A site that mixes exposed hydrophobic side chains with charged ones poses a double problem: a binder must cover the nonpolar surface while compensating any charge it takes out of water. The site considered here lies on an IPExxxVDY family protein from Flavobacteriia, and the binder is a nanobody. All structures and changes in binding are computed predictions, not laboratory measurements.

The target sequence is: MTKVLSLGFEFEHDYTLIAINSTLEDYRLAYLLNREFNIRLNCQPEGLSFKDKNCTFTFFDYECSSSFSSWSLLANKLIYTSVSINANDLFKEESKINYLINEKKEIDYFLKINGETEFDEFQLIKKIKSIKGVITSFNVIPQTLKSKDYLIF

The starting nanobody is: EVQLVESGGGLVQPGGSLRLSCAASGFTFSSYYMSWVRQAPGKGLEWIGTIRRGGFANYNPSLKSLVTISRDNSKNTLYLQMNSLRAEDTATYYCAARKGVYPVGYLDAMDYWGQGTTVTVSS

Numbering runs sequentially along each chain and follows no antibody scheme. In the starting model, the binder's CDR3 lies against target residues Leu48 to Lys51 and the terminal Ile152 and Phe153. CDR2 faces the target's Asp61 and Glu63, while framework residues meet the target loop from Phe9 to Asp14. Each trial modifies the best design so far, called the incumbent, and is compared with it.

The first trial, Tyr106→Gly in CDR3, reduces predicted binding. The tyrosine only grazes the target, around Lys3, Val4 and Phe50 to Asp52, yet the glycine variant cannot be placed with confidence. Such light contacts hardly explain the loss, although replacing a ring with flexible glycine may loosen the loop.

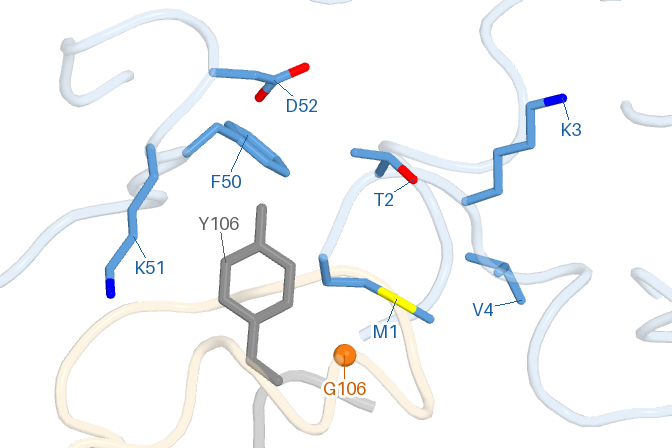
Tyr106→Gly is shown with the old side chain in gray, the new residue in orange and target residues, including Lys3, Phe50, Lys51 and Asp52, in blue. The close-ups each come from a single predicted structure, whose polar contacts are dashed; only those that persist from model to model count as bonds in the text.

Asp108→Thr, also in CDR3, is predicted to weaken binding. The aspartate forms a salt bridge with target Lys51, whereas neutral threonine scarcely reaches that lysine. Contacts also shift elsewhere, but the missing charge pair is the simplest explanation.

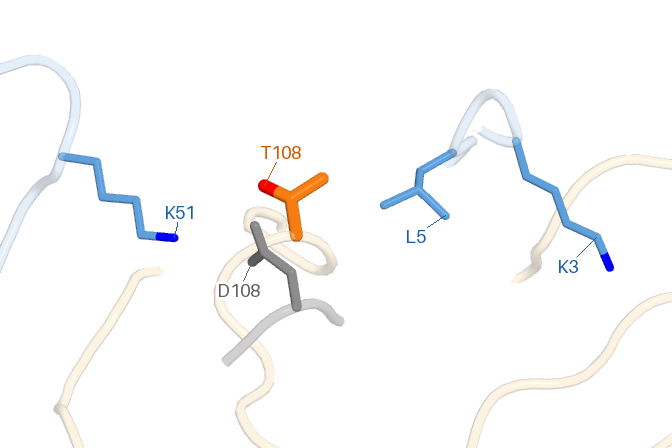
Asp108→Thr is shown with target Lys3, Leu5 and Lys51.

With Gly54→Asp + Val104→Tyr, predicted binding is greatly reduced. In the incumbent, the backbone of CDR2 Gly54 hydrogen-bonds to target Glu63, while CDR3 Val104 nestles among target Phe11, Ile152 and Phe153 and pairs its backbone with that of Ile152. The variant has no reliable placement. Charge repulsion at the first position and crowding at the second are both plausible, and this trial cannot separate them.

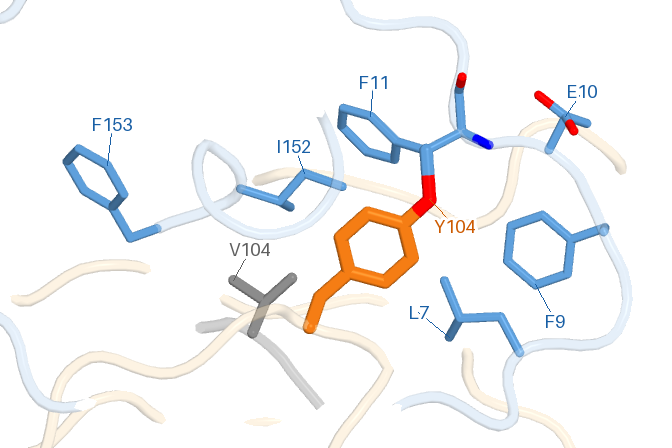
Val104→Tyr is shown with target residues including Phe11, Ile152 and Phe153.

The Pro103→Tyr variant is predicted to bind worse. This CDR3 proline rests against target Phe50, and with tyrosine the model finds no convincing arrangement of the complex. Proline both restrains the backbone and offers a compact surface to an aromatic ring, so either property may be what is missed.

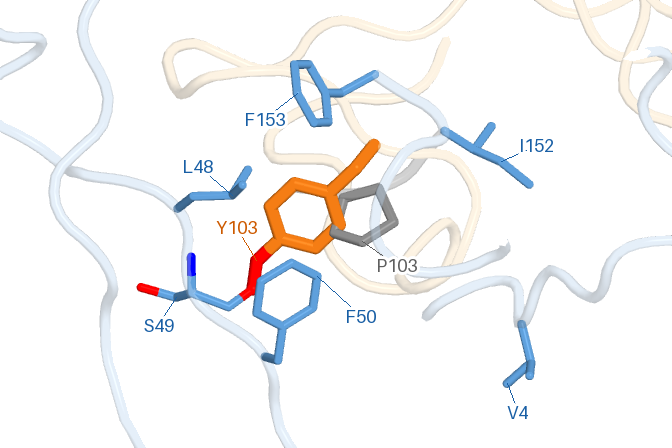
Pro103→Tyr is shown with target residues including Leu48, Phe50 and Ile152.

Phe56→Leu in CDR2 leaves predicted binding essentially unchanged and is not retained. Both side chains lie against target Asn114, which suggests that this contact does not require an aromatic ring.

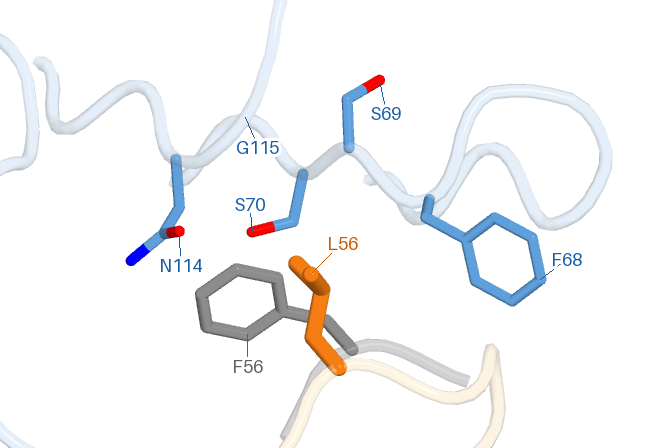
Phe56→Leu is shown with target residues including Phe68, Asn114 and Gly115.

Gly105→Tyr in CDR3 improves predicted binding, and the variant becomes the incumbent. Glycine makes only glancing contact with target Lys3. Tyrosine reaches target Leu7, Phe11 and Asp149 and hydrogen-bonds to the Asp149 backbone, while binder Phe56 gains contact with target Phe68. The benefit probably reflects the dual character of tyrosine, whose ring can cover nonpolar surface while its hydroxyl satisfies a polar group.

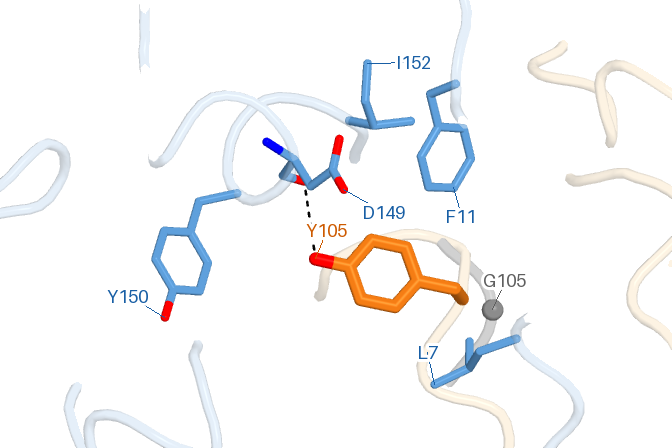
Gly105→Tyr is shown with target residues including Leu7, Phe11 and Asp149.

After Gly55→Asn in CDR2, predicted binding is about the same, so the incumbent stands. Where glycine merely brushes the target, asparagine lies against Ser65 and Phe68, hydrogen-bonds to the Ser65 backbone and uses its own backbone to bond to Glu63. However, binder Arg53 loses its salt bridge and backbone hydrogen bond to target Glu63, and binder Phe56 trades its Phe68 contact for a backbone bond to Glu63. The gains and losses appear to cancel.

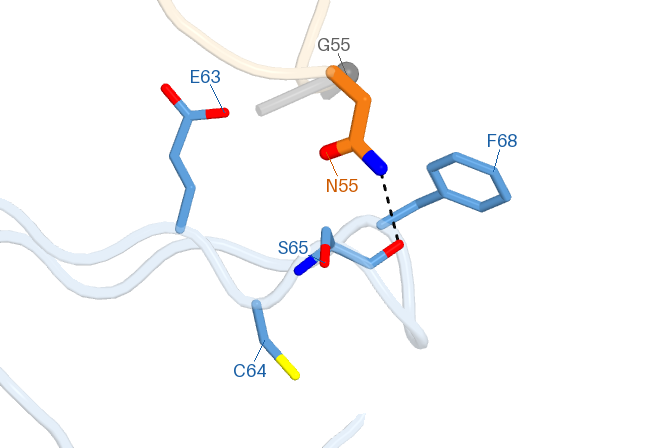
Gly55→Asn is shown with target Glu63, Cys64, Ser65 and Phe68.

Gly54→Trp is predicted to weaken binding. The indole leans on target Glu63, but the backbone hydrogen bond that glycine makes to this residue disappears, as does the contact between binder Phe56 and target Phe68. A large, mostly nonpolar ring is probably a poor replacement for a hydrogen bond beside a carboxylate.

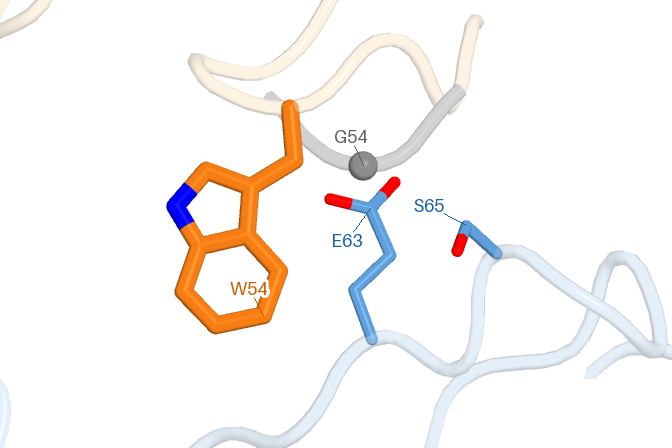
Gly54→Trp is shown with target Glu63 and Ser65.

Gly54→Asp, now on its own, reduces predicted binding. Aspartate keeps the backbone hydrogen bond to target Glu63 but brings a negative charge close to it. Binder Arg53 loses its backbone bond to Glu63, Phe56 leaves target Phe68, and framework Lys64 loses its salt bridge with target Asp14. Repulsion is a likely contributor, though the tryptophan result suggests that this turn may also accommodate side chains poorly in general.

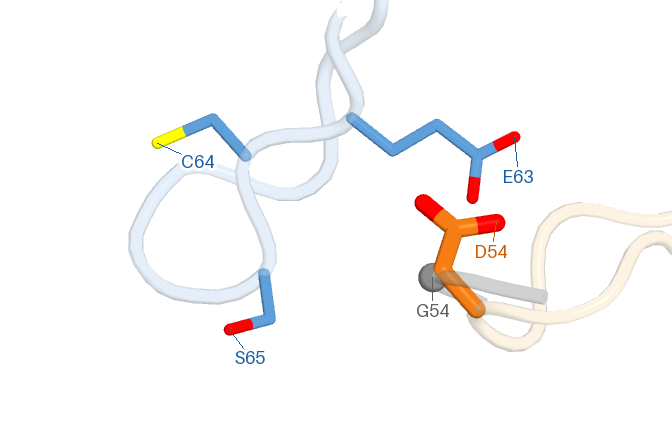
Gly54→Asp is shown with target Glu63, Cys64 and Ser65.

Asn58→Ile + Val101→Ala is predicted to strengthen binding, and both substitutions join Tyr105 in the incumbent. In CDR2, position 58 exchanges a hydrogen bond to the backbone of target Phe153 for nonpolar contact with that residue. In CDR3, alanine gives up the valine's contact with Phe153 but still touches target Leu48 and Phe59 and keeps the backbone pairing with Ser49. Coverage of Phe153 thus passes from one position to the other, perhaps allowing an easier fit, but neither substitution can be credited alone.

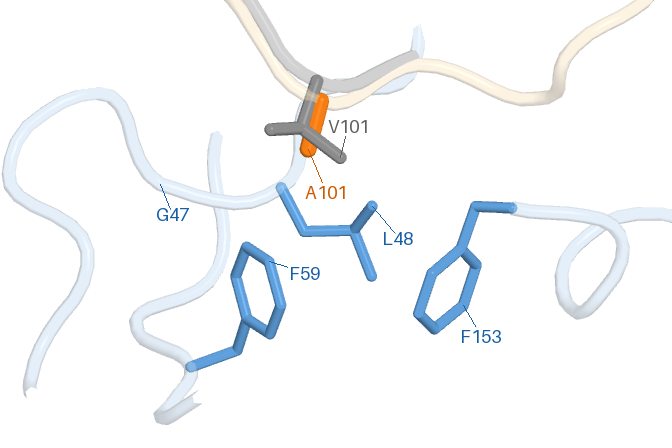
Val101→Ala is shown with target Gly47, Leu48, Phe59 and Phe153.

The CDR3 variant Val104→Ile + Leu107→Ile is predicted to bind worse. Ile104 preserves the valine's interactions with target Ile152 and Phe153 and adds Phe11. Ile107 settles against target Lys3, whereas leucine only skims Leu5. Meanwhile binder Ile58 loses contact with Phe153, so the added packing may come at the expense of the fit nearby. Either substitution could be responsible.

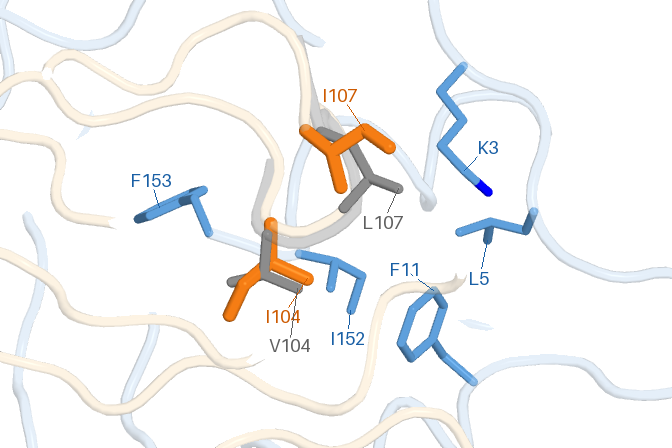
Val104→Ile + Leu107→Ile is shown with target Lys3, Leu5, Phe11, Ile152 and Phe153.

Phe56→Ser + Tyr105→His reduces predicted binding. Serine keeps the contact with target Phe68 but no longer reaches Asn114 or Gly115. Histidine still touches target Leu7 and Asp149, but lacks the tyrosine's contact with Phe11 and its hydrogen bond to the Asp149 backbone. Binder Arg52 also loses its salt bridges to target Asp61 and Glu63. The smaller, more polar side chains probably cover the site less well, although their separate effects are unknown.

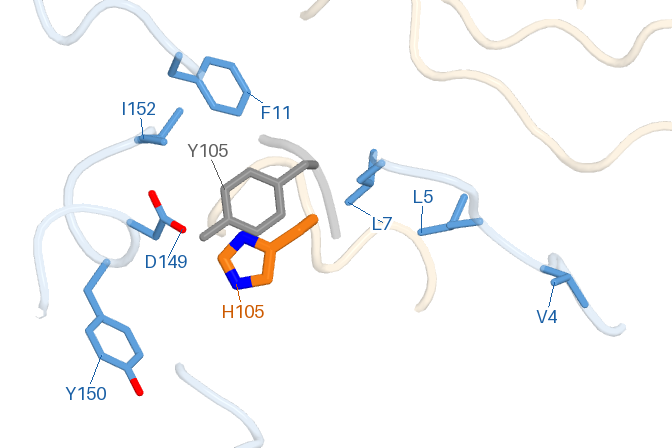
Tyr105→His is shown with target residues including Leu7, Phe11 and Asp149.

Val104→Ile alone is predicted to weaken binding. Isoleucine retains the packing and backbone bond with target Ile152 and gains Phe11, but both it and binder Ile58 lose contact with target Phe153. That one extra methylene is unfavorable suggests a closely fitted space, in keeping with both paired trials that enlarge this residue.

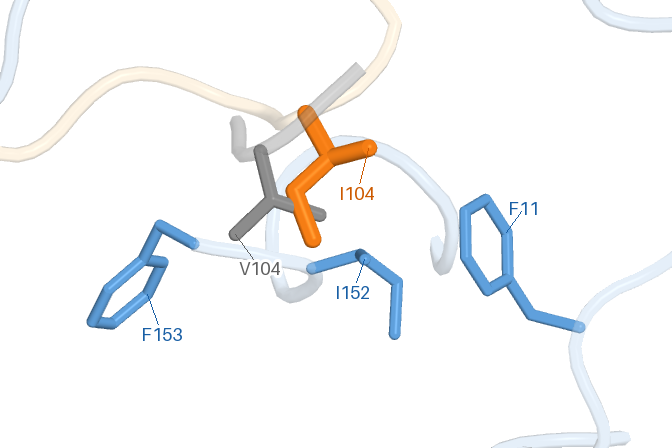
Val104→Ile is shown with target Phe11, Ile152 and Phe153.

Pro103→Tyr, applied to the present incumbent, greatly reduces predicted binding. This time the tyrosine can be placed, and it touches target Asp149 and Ile152 as well as Phe50. Elsewhere, binder Ala101 leaves target Leu48, Phe56 leaves target Gly115, and Arg52 loses its salt bridge to target Glu63 while approaching the like-charged Lys112. Both trials at this position suggest that the compact, rigid proline helps seat the binder in a way that additional contacts cannot replace.

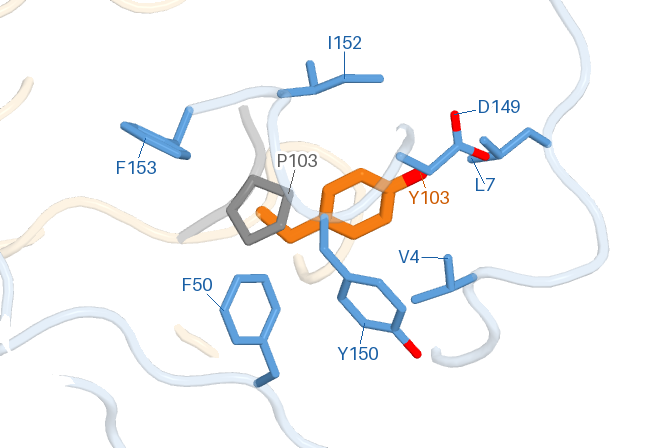
Pro103→Tyr is shown with target residues including Phe50, Asp149 and Ile152.

With Arg52→Gln in CDR2, predicted binding is improved, and the substitution is carried forward. Arginine forms salt bridges with target Asp61 and Glu63 and hydrogen-bonds to Ser70 and the Phe153 backbone. Glutamine keeps only the Ser70 hydrogen bond and packing against Glu63, while neighboring binder Arg53 gains packing and a backbone hydrogen bond with Glu63. The contacts alone do not explain the improvement, especially as binder Ile58 and Tyr105 lose touch with target Phe153 and Leu7, respectively. One possibility is that a shorter, neutral side chain costs less to bury and leaves Arg53 room to engage the acidic patch.

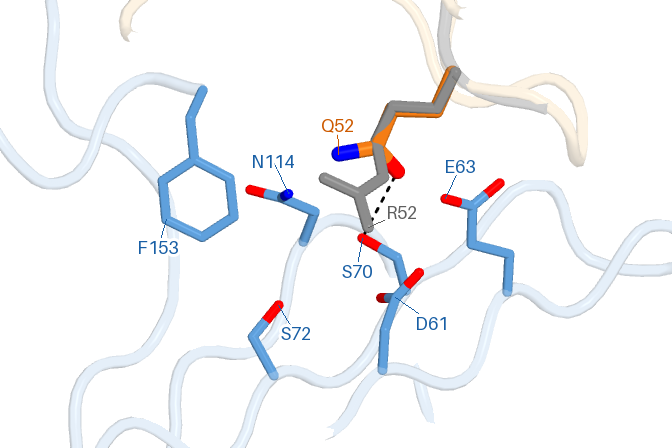
Arg52→Gln is shown with target residues including Asp61, Glu63, Ser70 and Phe153.

Gly54→Asp, in the Gln52 background, is predicted to weaken binding. The aspartate keeps the backbone bond to target Glu63 and packs against Glu63 and Ser65, but again sets like charges side by side. Binder Lys99 also loses its salt bridge with target Glu46. The penalty therefore appears whether position 52 is charged or neutral.

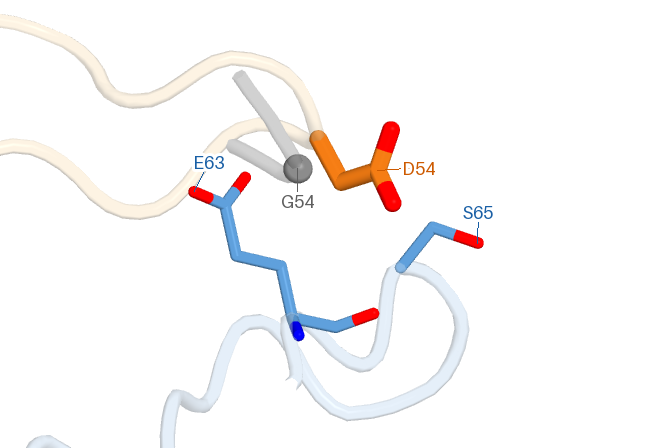
Gly54→Asp is shown with target Glu63 and Ser65.

The best design overall carries Arg52→Gln + Asn58→Ile + Val101→Ala + Gly105→Tyr. It is predicted to bind far better than the starting nanobody, although confidence in its modelled interface is only moderate.

Its sequence is: EVQLVESGGGLVQPGGSLRLSCAASGFTFSSYYMSWVRQAPGKGLEWIGTIQRGGFAIYNPSLKSLVTISRDNSKNTLYLQMNSLRAEDTATYYCAARKGAYPVYYLDAMDYWGQGTTVTVSS

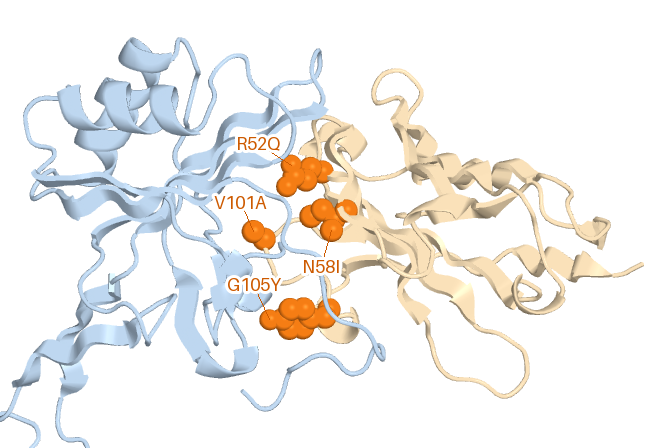
The final complex is shown with the target in pale blue, the binder in pale orange and the side chains that differ from the start as orange spheres.

Against this target, the predictions favor a CDR3 that is compact where it pairs with the target backbone and aromatic where there is open surface to cover. Binder Ala101 and Val104 make the backbone bonds to target Ser49 and Ile152, and Pro103 rests on Phe50. Tyr105 spans target Phe11 and Asp149, Tyr106 lies along Phe50 to Asp52, and an acidic residue at 108 answers target Lys51. In CDR2, they favor neutral, polar Gln52 toward target Ser70 and glycine at 54, with Arg53 supplying the countercharge to Asp61 and Glu63. Position 56 accepts phenylalanine or leucine in the background tested, and Ile58 and Ala101 are supported only as a pair. The framework, never varied here, adds nonpolar contacts around target Phe9 through Trp47 and Pro61, and salt bridges from Lys64 to target Glu12 and Asp14.

The predictions disfavor acid or bulk at binder position 54, tyrosine in place of Pro103, enlargement of Val104, glycine at 106, loss of the charge at 108, and shrinking positions 56 and 105 together. Added contacts seem to help only when the surrounding fit and charge pairing survive.